# Fitting an antibody to ribosomal protein bS20

The binder covers a mostly helical patch of small ribosomal subunit protein bS20, where alanine, valine and leucine lie among charged and polar side chains beside a short loop. It is an antibody Fv, with its heavy and light chains each numbered sequentially. All structures and binding effects here are inferred by computation, not observed.

Target: MPNIKSAIKRTKTNNERRVHNATIKSAMRTAIKQVEASVANNEADKAKTALTEAAKRIDKAVKTGLVHKNTAARYKSRLAKKVNGLSA

Starting design: VH: EVQLVESGAEVKKPGSSVKVSCMASGGTSRYFQISWVRQAPGQGLEWMGGIGLVFDSLNYAQKFQGRVTITADASTSTVYMELSSLRSEDTAVYYCARVRVSYSNGPYYSHLYVWGQGTTVTVSS VL: QSALTQPASLSGSPGQSITISCSGSSSDVGGFNYVSWYQQHPGKAPKLIIYDVSKRPSGVSDRLSGSKSGTTASLTISGLQAEDEADYYCSSAINVAQVVFGGGTKLTVL

Co-folded model of the target and the binder:
């Protein structure tokens, strides 16, 4: 009965992948919001640190196929523009 | 330190418009978030609208039904609130307030940490 | 606008503690520490005295404290003094630059 064992394994693996993917997306969204909040409050050093973390999370979402590379580029460009718009 | 200075008091006739300015000093970023809050004599605080430049957001309270327009000039660190079709019940003190934004989990949240001195607008015939 | 309910007036004697309540829905008070309190003396602009439920800005007396239980936020003023006589507003955030206010509480010091 190899098909039954394969079906059970596929179902478990798909559930684990869904939970893992939701965590990656949540971490990315959180990091993006931290950049925007830091910029809104004129916290330049915090915003630069947050931008680095957001880029890392966006890149991880691209590597796992959750975000298209063109969408990721738009996220990074928009965030970098906001951070670069801060005065020292 | 951030300070907000509003334009001077105004006396207006019904049906006219008023434009109140709110200039931020002590802040240097082109990004700032401002709420407009009014208070009629003997009444409580009423949020009118707000602008969040970082977020490209501009929201108005439904009560003002397209009579309010909020604009910003980042080069002068000034926000404007224009209220049209004035009525006697628009007699109030108009405050601008600077927003601090926080995020933890879920939606953004904000509080009004610096307030202008208020602009008295009197609408009488 | 969400309904934040405050008592219209309260009074206390010098030296007493007094607590002002602010009741709302779970989205207004119970979410993510969004409640703020503002003090307003006659003829003056409001002043932020409590943010994020319980945090005090620099320069605000430690006689003022904030707390939350369920859908009710509370502002407590200990060691009541004449200068505490003012109007007090609670507020919750809806979004960036968007807040709602309670109806306000007039505090009288007798």
């Amino acid at each position: 009965m190899p098909n039954i064992k394969s079906a059970i394994k596929r179902t478990k693996t798909n559930n684990e992948r869904r939970v893992h993917n939701a965590t990656i997306k949540s971490a990315m969204r959180t990091a993006i919001k931290q950049v925007e909040a830091s910029v809104a409050n004129n916290e330049a050093d915090k915003a630069k640190t947050a931008l680095t973390e957001a880029a890392k999370r966006i890149d991880k979402a691209v590597k796992t196929g959750l975000v298209h590379k063109n969408t990721a580029a738009r996220y990074k460009s928009r965030l970098a523009k906001k951070v670069n718009g801060l005065s020292a | 330190e951030v300070q907000l200075v509003e334009s001077g008091a105004e006396v207006k006739k019904p049906g006219s418009s008023v434009k109140v300015s709110c200039m931020a000093s002590g802040g240097t970023s082109r990004y700032f978030q401002i709420s407009w809050v009014r208070q009629a004599p003997g009444q409580g605080l009423e949020w009118m609208g707000g602008i969040g430049l970082v977020f490209d957001s501009l929201n108005y309270a439904q009560k003002f039904q397209g009579r309010v327009t909020i604009t910003a000039d980042a080069s002068t660190s000034t926000v404007y609130m224009e209220l049209s079709s004035l009525r006697s019940e628009d007699t109030a003190v108009y405050y601008c307030a600077r927003v601090r934004v926080s995020y933890s989990n879920g939606p953004y949240y904000s509080h009004l940490y610096v307030w202008g001195q208020g602009t008295t607008v009197t609408v009488s015939s | 606008q969400s309904a934040l309910t405050q008592p219209a007036s309260l009074s206390g004697s010098p030296g007493q503690s007094i607590t002002i309540s602010c009741s709302g829905s779970s989205s207004d008070v119970g979410g993510f520490n969004y409640v703020s309190w503002y003090q307003q003396h006659p003829g003056k602009a409001p002043k932020l005295i409590i943010y994020d439920v319980s945090k005090r800005p620099s320069g605000v007396s430690d006689r003022l404290s904030g707390s939350k239980s369920g859908t009710t936020a509370s502002l407590t003023i200990s060691g009541l003094q004449a200068e505490d006589e003012a109007d007090y507003y609670c507020s919750s955030a809806i979004n960036v630059a968007q807040v709602v206010f309670g109806g306000g509480t007039k505090l009288t010091v007798l």

Each variant is built on the best design so far, the parent, and compared with it.

## 1. Heavy S29→V and Y108→D

In CDR-H1, heavy S29 grazes target N42, G85 and L86. In CDR-H3, heavy Y108 rests against target K33 and hydrogen-bonds to E36. What do valine and aspartate do here?

Prediction: A large loss. The variant cannot be placed reliably on the target. Aspartate may be repelled by target E36, although either substitution could be responsible.

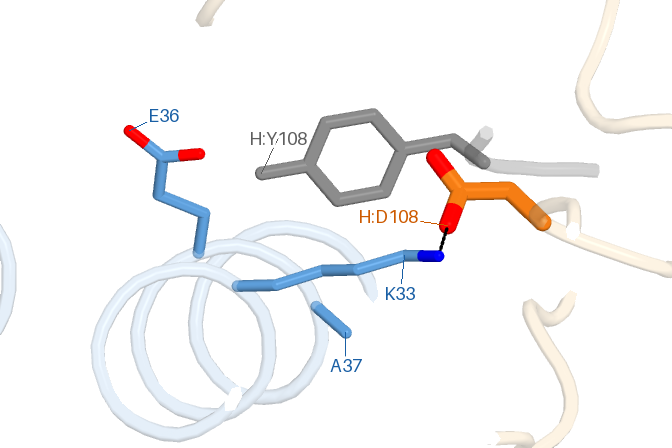
Heavy Y108→D, with the old side chain gray, the new one orange, and target K33, E36 and A37 blue. The close-ups each come from a single predicted structure, whose polar contacts are dashed; the text goes by what most predictions agree on, which may be fewer bonds.

## 2. Heavy V54→S and R100→Y

Heavy V54 in CDR-H2 touches target E36, V39 and A40, and its backbone hydrogen-bonds to K82. Heavy R100 in CDR-H3 forms a salt bridge with target E43. How do serine and tyrosine compare?

Prediction: The variant comes out ahead and becomes the parent. Serine keeps target A40 and K82, while tyrosine lies against N41 and E43 and hydrogen-bonds to E43. A ring with a polar tip may suit this site, but its contribution is not isolated.

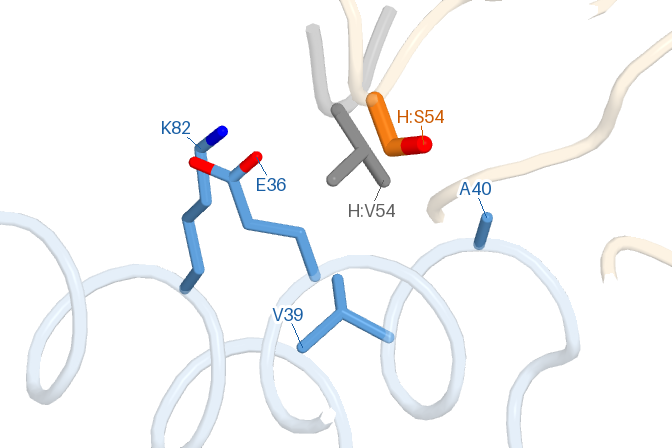
Heavy V54→S with target E36, V39, A40 and K82.

## 3. Heavy F55→W and G106→N

Heavy F55 in CDR-H2 leans on target A40, and heavy G106 in CDR-H3 skims target K33. What happens when both grow?

Prediction: This pair falls far behind. Tryptophan reaches target E36, V39, L79 and K82, while asparagine adds little. Heavy Q33, S54 and V101 each lose a contact with target A40, suggesting that the larger ring displaces them.

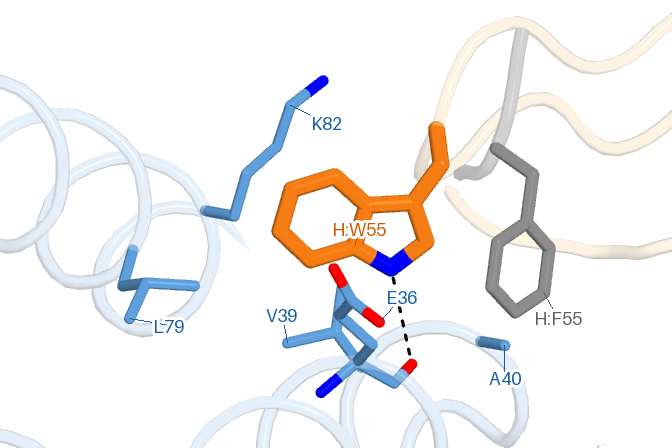
Heavy F55→W with target E36, V39, A40, L79 and K82.

## 4. Heavy R30→K and Y100→R

Heavy R30 in CDR-H1 brushes target G85, and heavy Y100 engages target N41 and E43. What follows from lysine at the first position and arginine at the second?

Prediction: A loss. The salt bridge to target E43 returns, but heavy V101 leaves target A40, and heavy Y103 shifts from target T30 and K33 to A37 and S38. CDR-H3 may sit less well.

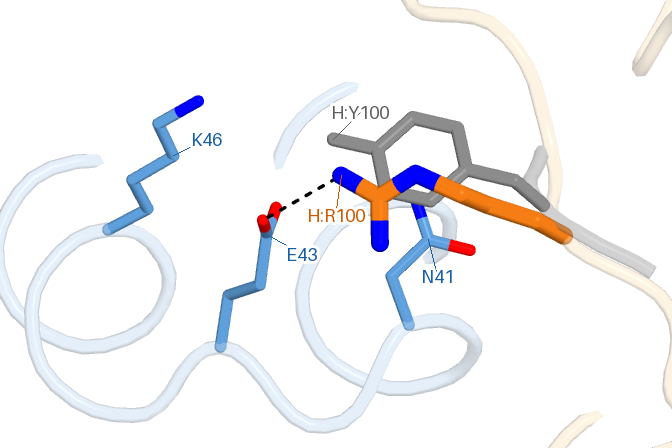
Heavy Y100→R with target N41, E43 and K46.

## 5. Heavy R30→F and Y100→R

From those same parent contacts, what if phenylalanine accompanies the arginine?

Prediction: The loss is large. Phenylalanine finds no lasting contact. Arginine pairs with target E43 but also approaches K46, whose positive charge may offset that attraction.

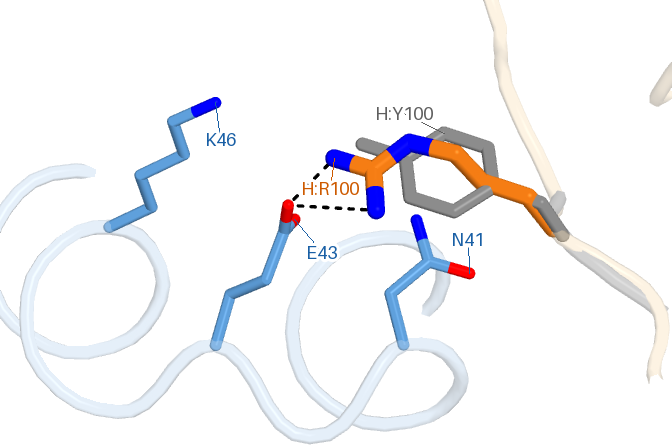
Heavy Y100→R with target N41, E43 and K46.

## 6. Heavy S29→G and S54→R

Heavy S29 now hydrogen-bonds to target N42, and heavy S54 meets target A40 and K82. How do glycine and arginine fare?

Prediction: They come out behind. The hydrogen bonds to target N42 and K82 disappear. Arginine covers target V39 and A40 while heavy Q33 loses its hold on the latter, possibly through crowding.

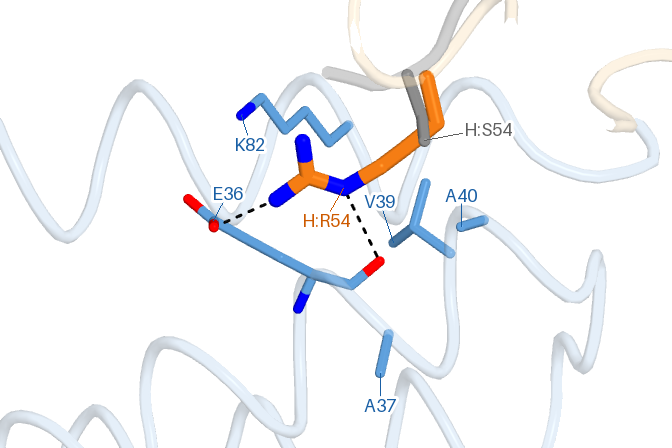
Heavy S54→R with target E36, A37, V39, A40 and K82.

## 7. Heavy Y31→I and F55→Y

Heavy Y31 in CDR-H1 touches target V39 and makes a backbone hydrogen bond to N42. Heavy F55 sits on target A40. What if the first loses its ring and the second gains a hydroxyl?

Prediction: A large loss follows. Isoleucine makes no stable contact. The new tyrosine hydrogen-bonds to the target backbone at E36 and A37, but heavy Q33 loses its bond to target A40. The new bonds apparently cannot compensate.

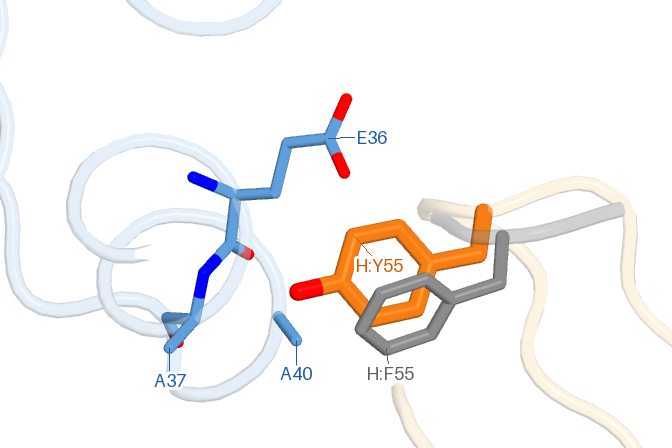
Heavy F55→Y with target E36, A37 and A40.

## 8. Heavy Y100→K and Y103→W

Heavy Y100 engages target N41 and E43, while heavy Y103, also in CDR-H3, covers target T30 and K33. What do lysine and tryptophan bring?

Prediction: The variant lands far behind. Tryptophan keeps the old contacts and adds target Q34, but lysine retains only N41. Losing target E43 is a plausible cause.

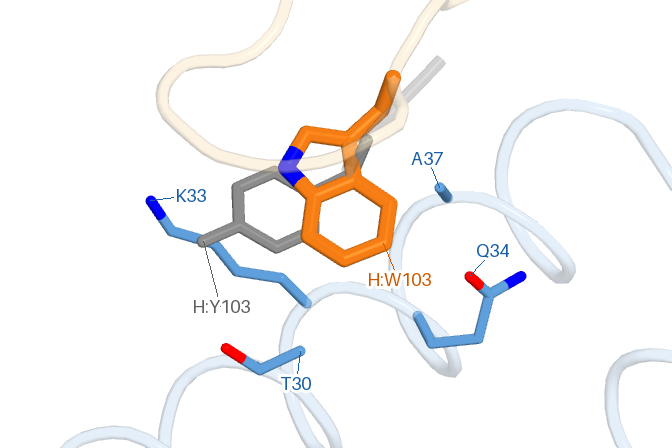
Heavy Y103→W with target T30, K33, Q34 and A37.

## 9. Heavy Q33→V and S54→V

Heavy Q33 in CDR-H1 touches target A40 and hydrogen-bonds to its backbone. Heavy S54 meets target A40 and K82. What if both become valine?

Prediction: It is roughly a tie, and the parent stays. Heavy V33 scarcely reaches target A40, while heavy V54 keeps its backbone bond and lies against target V39 and K82. The new packing may balance what is lost.

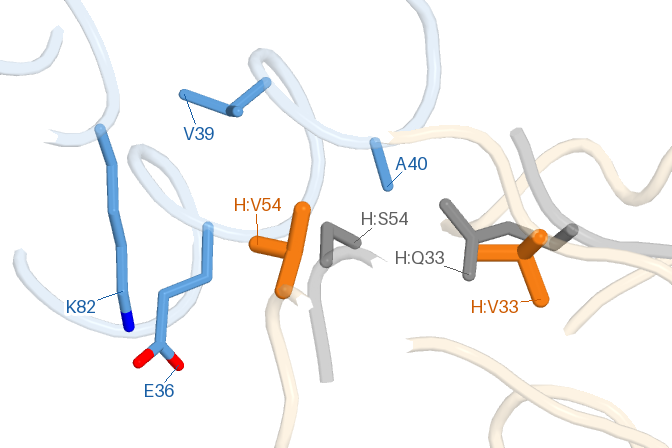
Heavy S54→V and Q33→V with target E36, V39, A40 and K82.

## 10. Heavy S29→T and Y103→N

Heavy S29 hydrogen-bonds to target N42, and heavy Y103 covers target T30 and K33. How do threonine and asparagine compare?

Prediction: They bring a large loss. Threonine has no lasting contact, asparagine touches only target Q34, and heavy V101 leaves target A40. A small amide probably cannot replace the ring's broad surface.

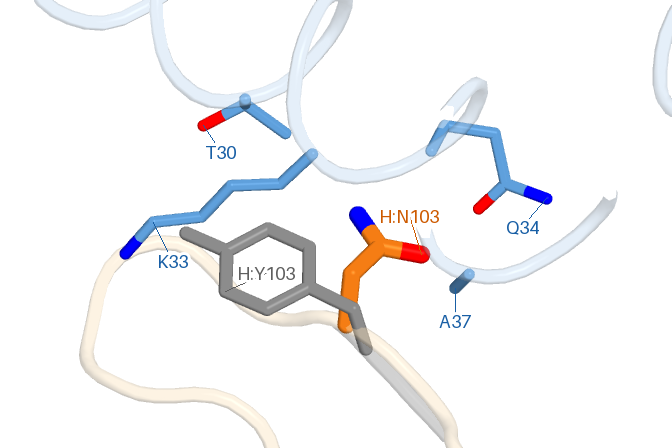
Heavy Y103→N with target T30, K33, Q34 and A37.

## 11. Heavy R98→L and Y108→E

Heavy R98 in CDR-H3 grazes target N42, and heavy Y108 now rests on target K33 and A37. What comes of making this loop more negative?

Prediction: The variant comes out behind. Leucine makes no stable contact, and glutamate forms a salt bridge with target K33. Although contacts appear elsewhere, heavy Q33 and V101 both release target A40, which may cost more.

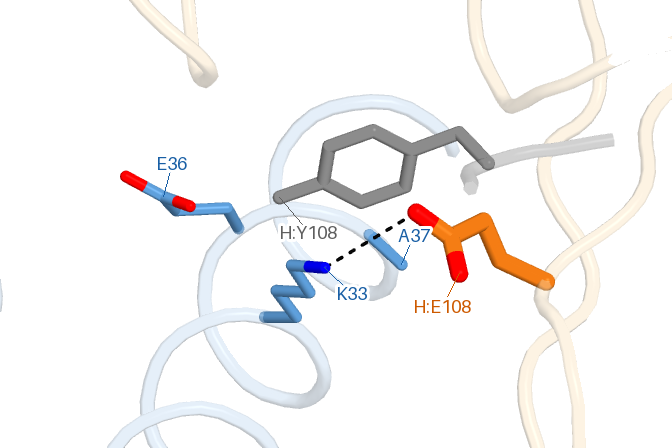
Heavy Y108→E with target K33, E36 and A37.

## 12. Heavy F32→Y and Y100→K

Heavy F32 in CDR-H1 skims target A40, and heavy Y100 engages target N41 and E43. What do tyrosine and lysine change?

Prediction: The result is a large loss. Heavy Y32 finds no steady partner, and heavy V101 leaves target A40. Lysine again keeps target N41 but misses E43, which likely contributes.

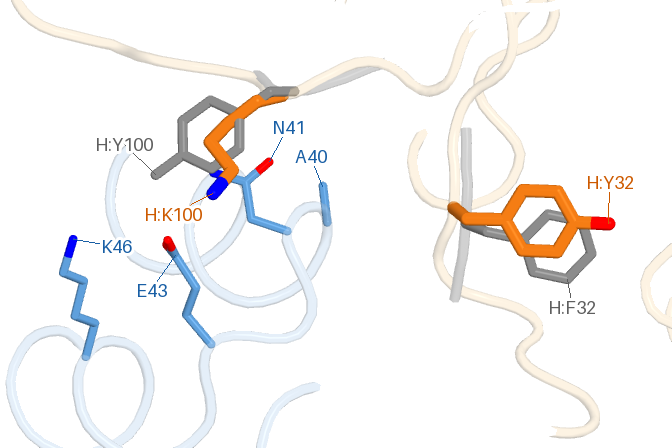
Heavy Y100→K and F32→Y with target A40, N41, E43 and K46.

## 13. Heavy R30→K and G52→S

Heavy R30 brushes target G85, while heavy G52 in CDR-H2 has no lasting target contact. How do lysine and serine fare?

Prediction: A gain, making this the parent. Heavy K30 settles against target G85 and makes a backbone hydrogen bond to N42, and heavy Y31 reaches target L86. Serine still has no stable contact. Since the same lysine only grazes the target in variant 4, its surroundings probably matter, perhaps including loop support from the serine.

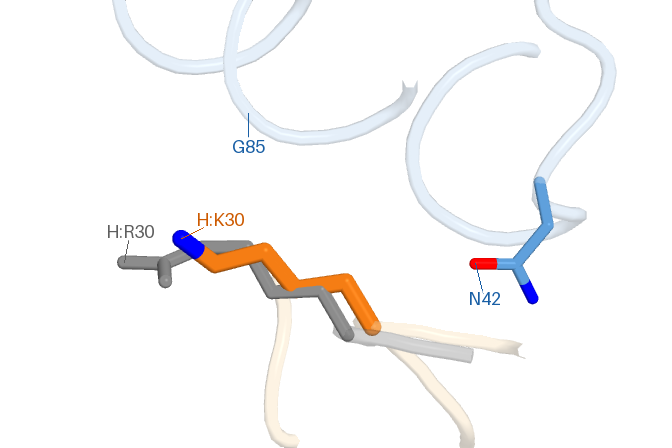
Heavy R30→K with target N42 and G85.

## 14. Heavy S54→V and Y100→R

Heavy S54 meets target A40 and K82, and heavy Y100 engages target N41 and E43. What happens when both starting residues return?

Prediction: The variant falls far behind. Valine adds target V39, and arginine restores the E43 salt bridge. Heavy Y31 trades target N42 and L86 for K82 and G85, possibly weakening the hold on the target's loop.

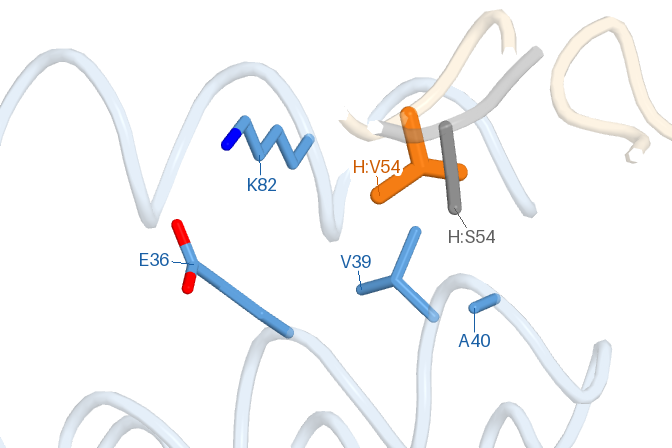
Heavy S54→V with target E36, V39, A40 and K82.

## 15. Heavy S54→D and Y100→F

The backbone of heavy S54 hydrogen-bonds to target K82, and heavy Y100 bonds to target E43. What about aspartate and phenylalanine?

Prediction: Together they give a large loss. Both keep their packing but lose those bonds. Phenylalanine lacks tyrosine's hydroxyl, and aspartate may be repelled by target E36, so either could contribute.

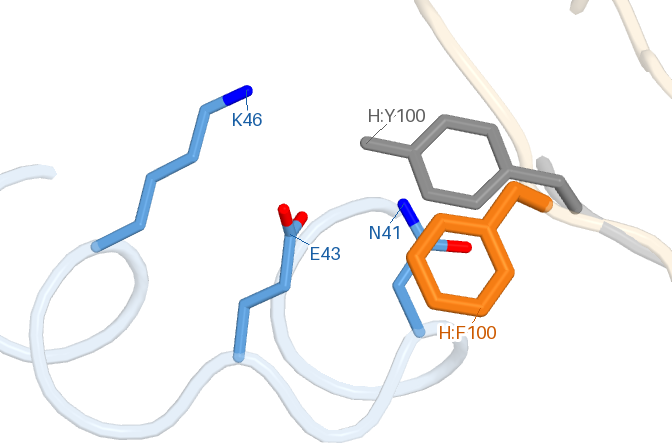
Heavy Y100→F with target N41, E43 and K46.

## What this target wants

Variant 13 is the best design, far ahead of the start in the prediction. It carries heavy R30→K, G52→S, V54→S and R100→Y, and its interface is modelled with confidence.

Final design: VH: EVQLVESGAEVKKPGSSVKVSCMASGGTSKYFQISWVRQAPGQGLEWMGGISLSFDSLNYAQKFQGRVTITADASTSTVYMELSSLRSEDTAVYYCARVYVSYSNGPYYSHLYVWGQGTTVTVSS VL: QSALTQPASLSGSPGQSITISCSGSSSDVGGFNYVSWYQQHPGKAPKLIIYDVSKRPSGVSDRLSGSKSGTTASLTISGLQAEDEADYYCSSAINVAQVVFGGGTKLTVL

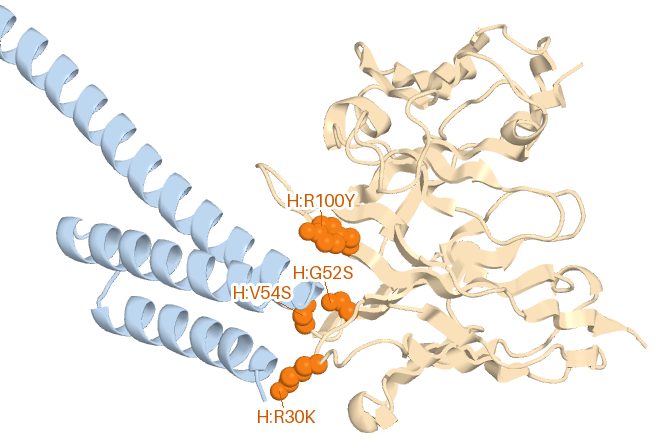
The final complex, with the target pale blue, the binder pale orange and side chains that differ from the start as orange spheres.

The heavy chain carries the modelled interface. The predictions favor enclosing target A40 with polar heavy Q33, compact S54, and hydrophobic F55 and V101, although valines at heavy 33 and 54 together are tolerated. They favor tyrosine at heavy 100, offering a ring and a hydroxyl to target N41 and E43. Every variant replacing it falls behind, though always alongside another substitution.

On the flanks, they favor aromatic heavy Y103 and Y108 against target K33, and heavy K30 and Y31, accompanied by S52, against target N42, G85 and L86. With the caution that all substitutions come in pairs, they argue against charge at heavy 54, 100 or 108, larger rings at heavy 55, and removing the rings at heavy 31 or 103. An added salt bridge is no guarantee of a predicted gain.